Client: The target is the quinol monooxygenase YgiN from Bacteroidota: MKAVKVTYTVAREFAEKNNQNIQAFLEEVKAIGDHGMRYHVFLAEDGKTFTHLSIYNNDASQKRFLALKTFLTFQQQRDENLESEPRIEALNLLHTSHAVFN
The starting binder is this nanobody: QVQLVESGGGLVQAGGSLRLSCAASESLGSFSRVGWFRQAPGPEREFVATIDLVEKRYYYRNSVKGRFTISRDNAKNTVYLQMNNMKPEDTAVYYCAAPDESKTGVGEEDRYWGQGTQVTVSS

This is the structural model for those sequences.
Amino acid sequence: MKAVKVTYTVAREFAEKNNQNIQAFLEEVKAIGDHGMRYHVFLAEDGKTFTHLSIYNNDASQKRFLALKTFLTFQQQRDENLESEPRIEALNLLHTSHAVFN
Amino acid sequence: QVQLVESGGGLVQAGGSLRLSCAASESLGSFSRVGWFRQAPGPEREFVATIDLVEKRYYYRNSVKGRFTISRDNAKNTVYLQMNNMKPEDTAVYYCAAPDESKTGVGEEDRYWGQGTQVTVSS
Repeated sequence: MKAVKVTYTVAREFAEKNNQNIQAFLEEVKAIGDHGMRYHVFLAEDGKTFTHLSIYNNDASQKRFLALKTFLTFQQQRDENLESEPRIEALNLLHTSHAVFN
Repeated sequence: QVQLVESGGGLVQAGGSLRLSCAASESLGSFSRVGWFRQAPGPEREFVATIDLVEKRYYYRNSVKGRFTISRDNAKNTVYLQMNNMKPEDTAVYYCAAPDESKTGVGEEDRYWGQGTQVTVSS
């Protein structure tokens, strides 16, 4: 089981498009079914800083997600509109109130 | 202790070019990323460009993309910032930074920083 936190800031005029691109790759994930991942995206009060928290049951699930065309489109467009470097933190899942996977 | 030493700063006319160097005291392979930041008179250092050595990705602040190029020479343990078509708003002290891999945080206190090199762009 693998958890990753990614935080980044985009240009304010791009924030809405970034949100739309995130919706698109999450809709693709939902449409093709469970991939052994849980994915949450948060927006800070500044309206332009995003945090993605993802949990994968294994490396293969992560690789399949990272290869989605909608995710690659999101990533390319985000990387053209950055005001901060993306900060990537590998995390250990210690405790949950509910099972993450079945 | 990891040491990062910047060089190559100076005075340049608008539209001109400079190349900055960041020499590391350790192999670049010991870092997850190395990047350039800058501070003009004002509140905070801003991100300029980063090489993510794990993901093999390059990140640029949107205002410098297409004008600046970050690169590396592993044999010399050196990271470069090629700055082309420079503008007066690029005037700043430029810092090289890399994360302290013994720490889990990503704030300024969790990074090694160089002493900085001044870049001044005259109009």
Where do they meet?

Consultant: Mainly along target residues Gln75 to Glu89, which run from a helix through an acidic loop into a strand. Every structure and outcome here is computed, and none is measured. Numbering is sequential along each chain, with no antibody scheme.

Target Glu85 forms salt bridges with binder Arg33 in CDR1 and Arg111 in CDR3, and a hydrogen bond with Thr50 in CDR2. The binder's Arg57 and Tyr59 reach the helix, its Val106 lies against the strand, and its framework residues Phe47, Arg61, Asn62 and Lys65 line the loop and the helix end.

Client: What does Arg33Tyr do to the binder?

Consultant: It ranks far worse than the starting design. Arg33 pairs with target Glu85 and hydrogen-bonds to the backbone of target Pro86, while the mutant cannot be placed reliably. Losing those bonds may matter, as may fitting a rigid ring among the existing neighbours.

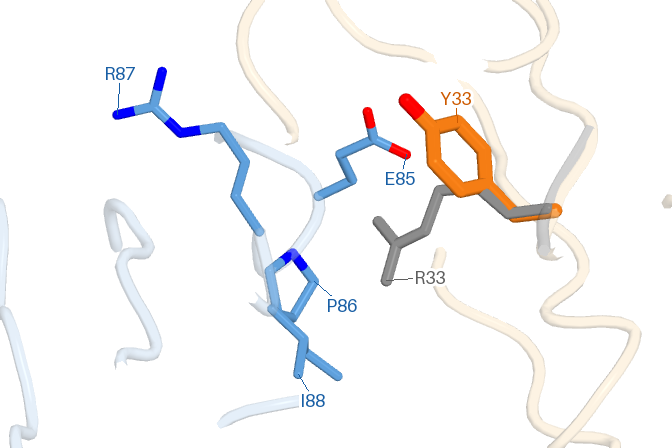
Arg33Tyr overlaid on the earlier pose near target Glu85, Pro86 and Arg87, with the old side chain gray, the new one orange and target residues blue. Each close-up shows one of several predicted models, with close polar atoms joined by dashes; only those that persist from model to model count as bonds in the text.

Client: And Thr104Ser, in CDR3?

Consultant: The ranking is essentially unchanged. Thr104 only grazes target Glu89, and serine makes no lasting contact, so the threonine methyl seems to contribute little. The starting design stays.

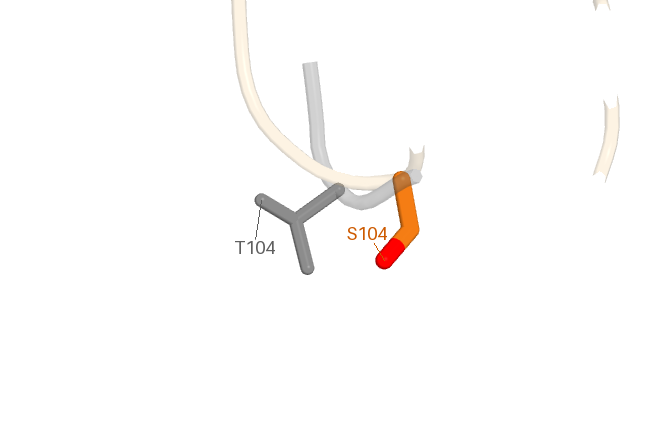
Thr104Ser, with no target residue near enough to draw.

Client: What about Thr50Tyr?

Consultant: It is predicted to weaken binding greatly. Thr50 rests against target Glu85 and hydrogen-bonds to it, but the mutant has no dependable bound arrangement. Tyrosine also has a hydroxyl, though at the end of a ring that is probably too large for this spot.

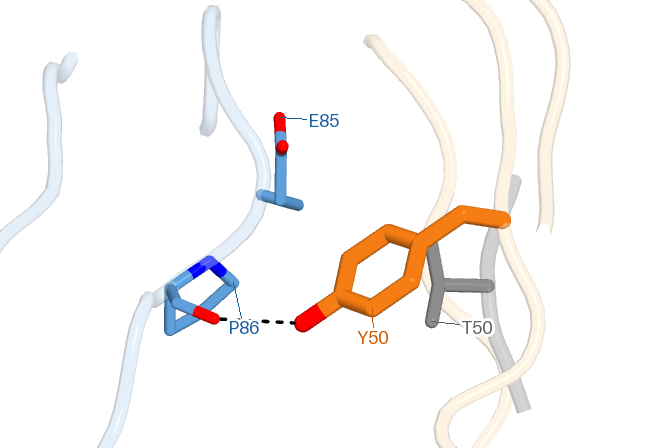
Thr50Tyr beside target Glu85 and Pro86.

Client: How does Tyr59Phe/Arg111Lys fare?

Consultant: It ranks worse than the start. Phe59 keeps the tyrosine's packing against target Asp79, Leu82 and Pro86, but Lys111 loses the salt bridge to Glu85, and binder Asp110 now sits near that like charge. Binder Arg57 also loses its hydrogen bond to target Gln75, and Val106 its contact with target Arg87. Lysine's shorter reach is a plausible cause, although the pair does not separate the two mutations.

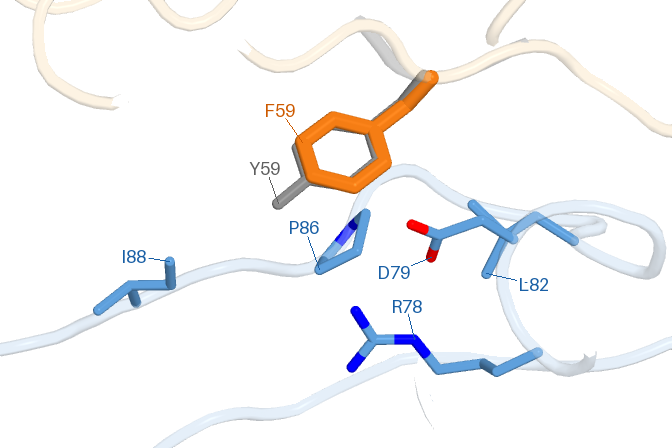
Tyr59Phe among target Arg78, Asp79, Leu82, Pro86 and Ile88.

Client: What happens with Arg111Tyr?

Consultant: It ranks about level with the start and is not kept. The salt bridge to target Glu85 becomes a hydrogen bond, and the ring leans on target Arg87, which binder Val106 stops touching. The gains and losses appear to cancel.

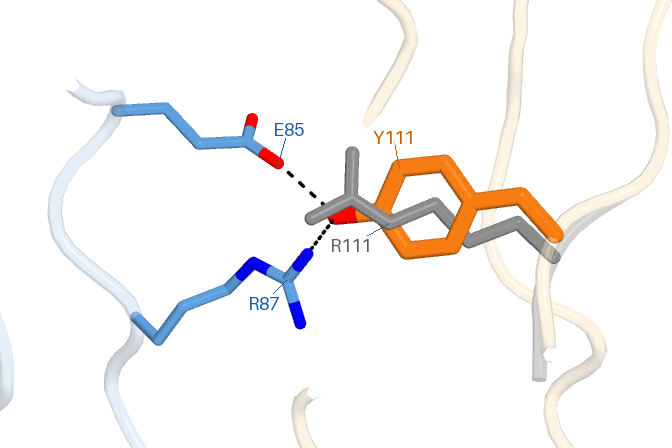
Arg111Tyr with target Glu85 and Arg87.

Client: And Thr50Arg?

Consultant: This mutant ranks far worse. Threonine's hydrogen bond to target Glu85 is gone, and no convincing complex emerges. A positive charge looks suited to glutamate, but arginine probably lacks room here and would add charge where binder Arg33 and Arg111 already converge.

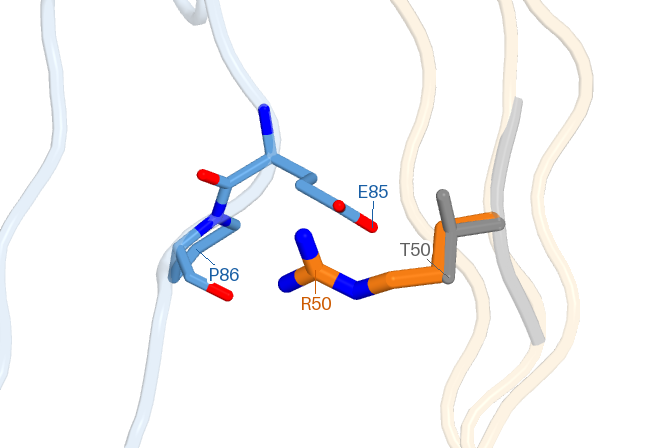
Thr50Arg superimposed on the earlier pose, near target Glu85 and Pro86.

Client: What comes of Arg33Lys/Arg57Gly?

Consultant: The pair is predicted to weaken binding. Lys33 touches target Glu85 without arginine's salt bridge or its bond to the Pro86 backbone, and Gly57 gives up the hydrogen bond and packing with target Gln75. Either loss could be responsible. In this mutant, keeping the charge at position 33 does not preserve the bonds of arginine's broad guanidinium group.

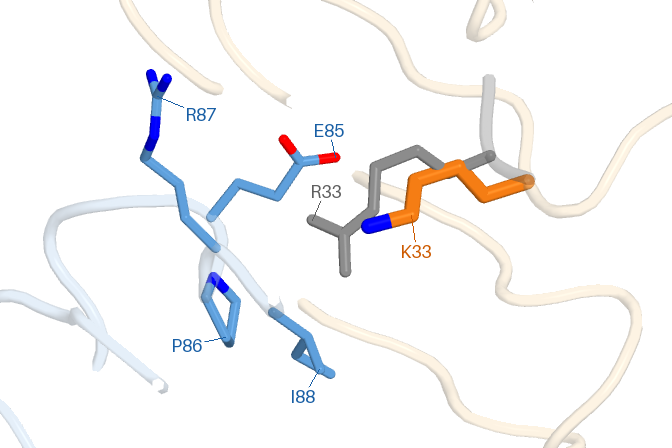
Arg33Lys beside target Glu85, Pro86, Arg87 and Ile88.

Client: And Arg33Asn/Thr104Tyr?

Consultant: That ranks far worse, so the start remains the best design so far. The mutant finds no trustworthy position on the target. Short, neutral asparagine is unlikely to replace arginine's bonds to target Glu85 and Pro86, but the bulky Tyr104, where threonine only brushes target Glu89, may contribute too.

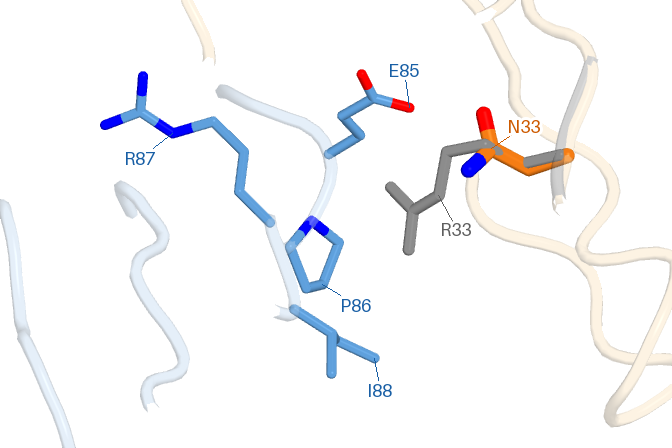
Arg33Asn overlaid on the earlier pose, with target Glu85 through Ile88.

Client: What does Val106Phe do?

Consultant: It is predicted to strengthen binding, and this mutant becomes the best design so far. Both residues lie against target Arg87 and Glu89, so the partners are unchanged. The larger, flat ring probably covers more of those long side chains, whose stems are nonpolar despite their charged tips.

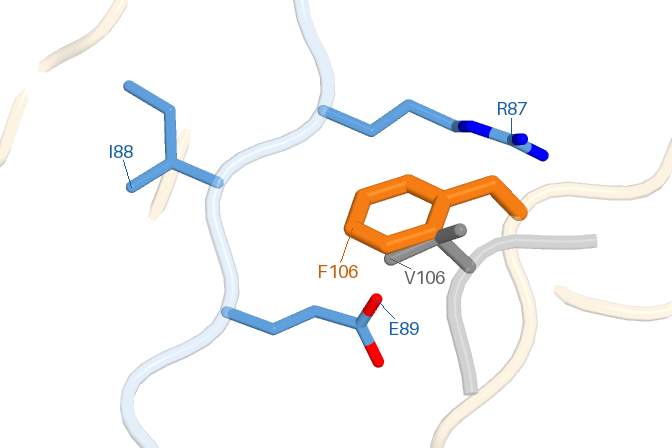
Val106Phe next to target Arg87, Ile88 and Glu89.

Client: From that design, what about Phe106Thr/Arg111Tyr?

Consultant: It ranks worse. Thr106 still touches target Arg87 and Glu89 and adds a backbone hydrogen bond to Arg87. Tyr111 trades the salt bridge for hydrogen bonds to target Glu85 and Arg87, and rests against the latter. Since Arg111Tyr is neutral in the starting design, I suspect the lost ring at 106, though this pair cannot prove it.

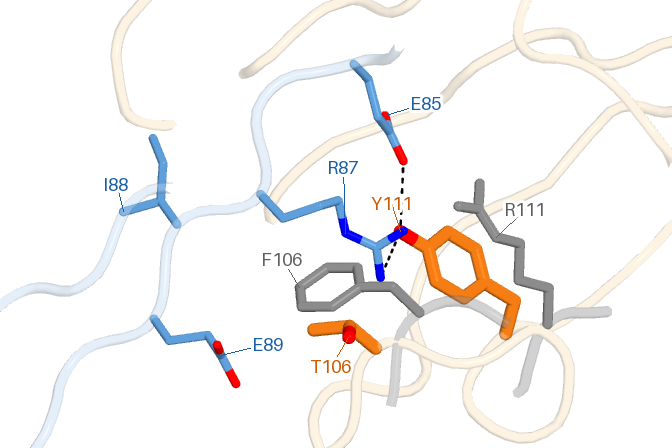
Phe106Thr/Arg111Tyr with target Glu85, Arg87, Ile88 and Glu89.

Client: And Gly105Asp?

Consultant: Binding is predicted to weaken. Neither residue makes a lasting target contact, but neighbouring Phe106 comes away from target Arg87. Glycine may allow a CDR3 shape that positions the ring, or the added negative charge may be unwelcome near this acidic site.

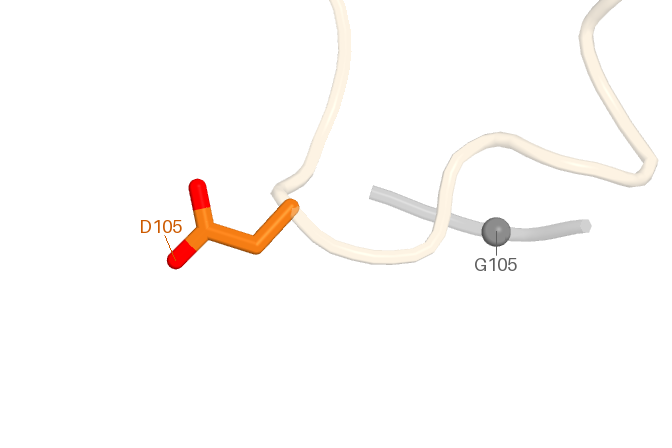
Gly105Asp with the old binder overlaid on the new pose, and no target residue near enough to draw.

Client: How about Phe106Asn?

Consultant: The mutant ranks worse, and Phe106 stays. Asparagine keeps contact with target Arg87 but loses Glu89, which fits the idea that this position benefits from a broad nonpolar surface.

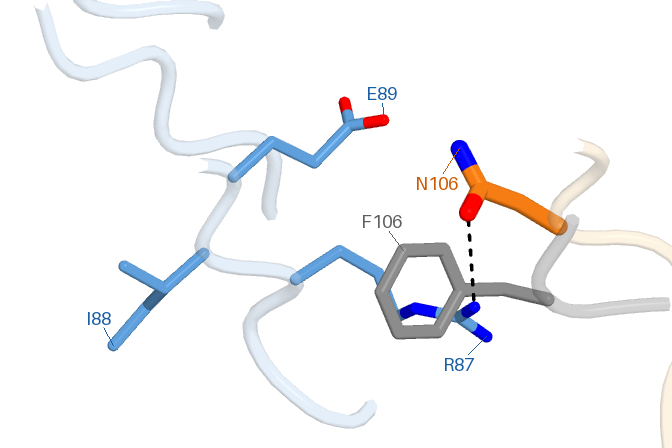
Phe106Asn near target Arg87, Ile88 and Glu89.

Client: What happens with Arg33Tyr/Thr50Gly?

Consultant: It ranks better, and both mutations join Phe106 in the best design so far. Tyr33 lies against target Glu85 without arginine's salt bridge or its bond to Pro86, and Gly50 loses threonine's contacts with Glu85.

The framework contacts shift as well. Binder Phe47 leaves target Glu85 and gains Leu82 and Glu83, while binder Tyr60 gains a backbone-to-backbone hydrogen bond with target Asp79. Binder Arg61 and Asn62 lose their bonds to the backbone of target Glu83 and Leu82.

Arg33Tyr alone ranks far worse in the starting design, so my inference is that glycine makes room for the ring and lets the interface settle differently.

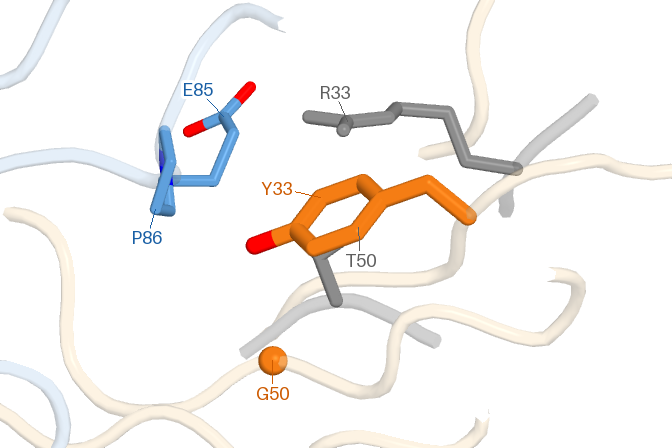
Arg33Tyr/Thr50Gly beside target Glu85 and Pro86.

Client: What does Gly105Asp do in this background?

Consultant: Here it ranks far worse. Gly105 has no persistent target contact, yet the mutant yields no reliable complex. Direct contacts do not explain this; loop shape or charge may again be involved.

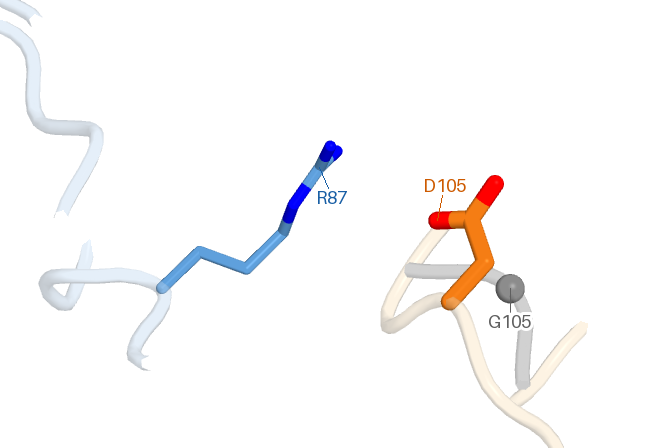
Gly105Asp superimposed on the earlier pose, near target Arg87.

Client: And Arg111Tyr in this design?

Consultant: It is predicted to weaken binding sharply. The salt bridge to target Glu85 is removed, and the binder's placement becomes uncertain. The same mutation is neutral in the starting design, where binder Arg33 also pairs with Glu85. With Tyr33 present, Arg111 is that glutamate's remaining charged partner, which probably makes it much harder to replace.

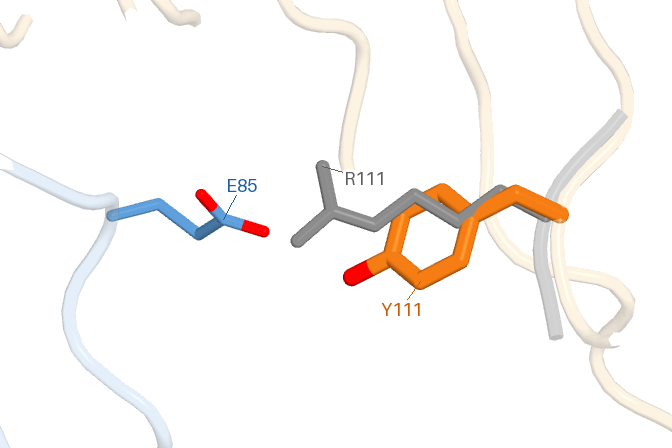
Arg111Tyr overlaid on the earlier pose, beside target Glu85.

Client: What about Tyr33Phe?

Consultant: It ranks far worse. Tyr33 rests against target Glu85, whereas the phenylalanine mutant has no credible docking. Only the hydroxyl differs, so it seems important, perhaps by making the ring more compatible with a nearby carboxylate. No specific hydrogen bond appears for it, so the contacts leave the size of the effect unexplained.

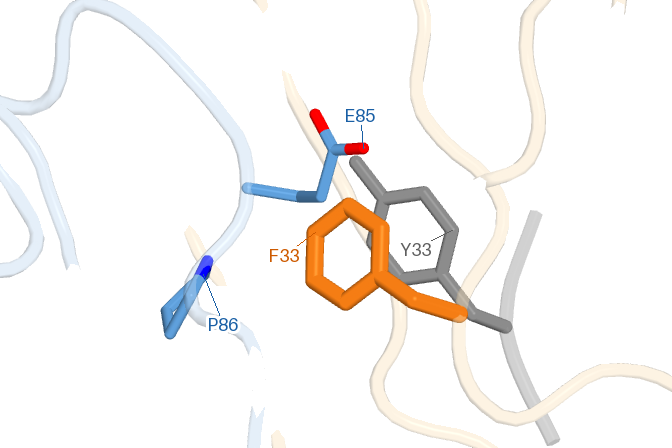
Tyr33Phe with target Glu85 and Pro86.

Client: And Arg111Asn?

Consultant: Predicted binding is much weaker. Asparagine has neither the charge nor the reach for arginine's salt bridge to target Glu85, and no well-defined complex results. That again suggests this design needs a positive partner for the glutamate.

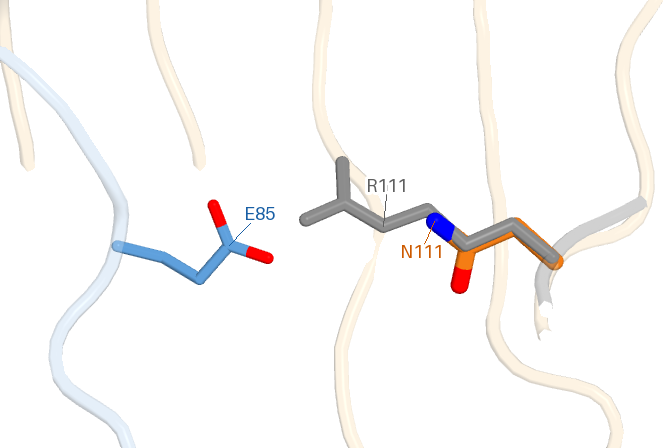
Arg111Asn laid over the earlier pose, near target Glu85.

Client: How does Gly50Thr fare?

Consultant: The reversion ranks far worse. Glycine has no stable target contact to lose, yet restoring threonine leaves the binder without a reliable placement. Threonine bonds to target Glu85 when position 33 is arginine, so the likely trouble is crowding with Tyr33. This single change supports a role for Gly50 in accommodating that ring.

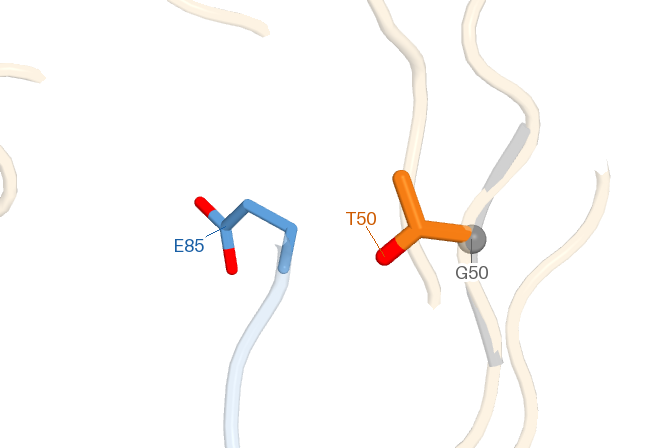
Gly50Thr overlaid on the earlier pose, beside target Glu85.

Client: And Gly105Asp/Phe106Thr?

Consultant: Together they rank far worse. The ring that lies against target Arg87 is removed, along with the non-contacting glycine next to it, and the bound arrangement is unresolved. Gly105Asp alone already causes a large drop in this design, so the share due to Phe106Thr is unknown.

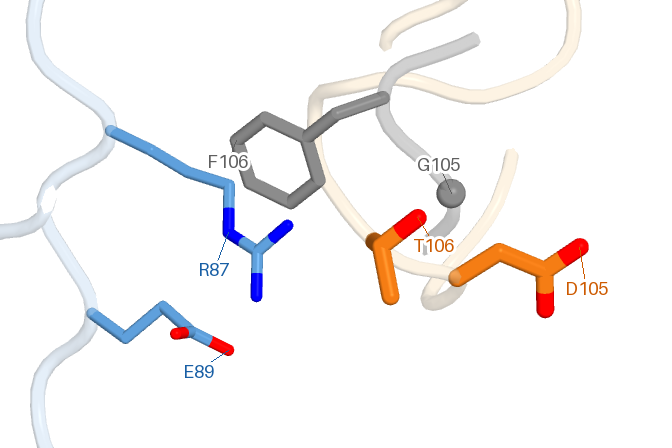
Gly105Asp/Phe106Thr superimposed on the earlier pose, with target Arg87 and Glu89.

Client: Which design is best overall?

Consultant: The Arg33Tyr/Thr50Gly/Val106Phe mutant. It ranks better than the start, and its interface is predicted with moderate confidence. Its sequence is: QVQLVESGGGLVQAGGSLRLSCAASESLGSFSYVGWFRQAPGPEREFVAGIDLVEKRYYYRNSVKGRFTISRDNAKNTVYLQMNNMKPEDTAVYYCAAPDESKTGFGEEDRYWGQGTQVTVSS

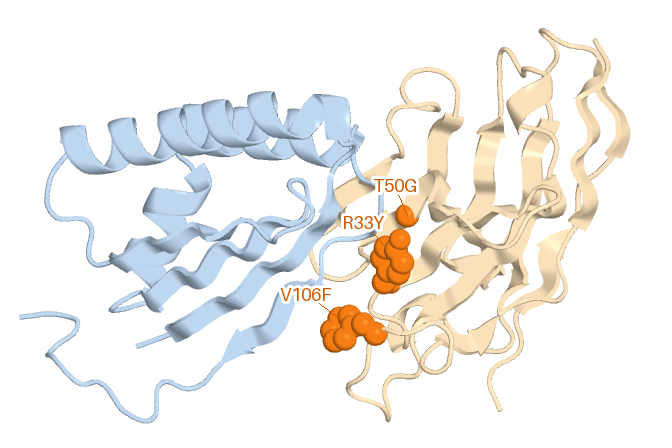
The whole final complex, with the target pale blue, the binder pale orange and the side chains that differ from the start as orange spheres.

Client: So what does this target want from a binder?

Consultant: The predictions favor a positive partner for target Glu85, supplied here by binder Arg111, with Tyr33 against the same glutamate and glycine at 50, apparently to leave room. They favor an aromatic ring at binder position 106 over target Arg87, with glycine kept at 105.

Around that core, binder Phe47 and Tyr59 cover the target loop, the Tyr60 backbone bonds to the target backbone, and Arg57 reaches target Gln75 and Asp79. No single mutation isolates the value of these contacts.

The predictions disfavor bulky residues at 50, aspartate at 105 and small polar residues at 106. Once Tyr33 is present, they also disfavor removing its hydroxyl, restoring Thr50 or replacing Arg111 with a neutral residue. Binder positions 33, 50 and 111 are best chosen together, because what suits each one near target Glu85 appears to depend on the others.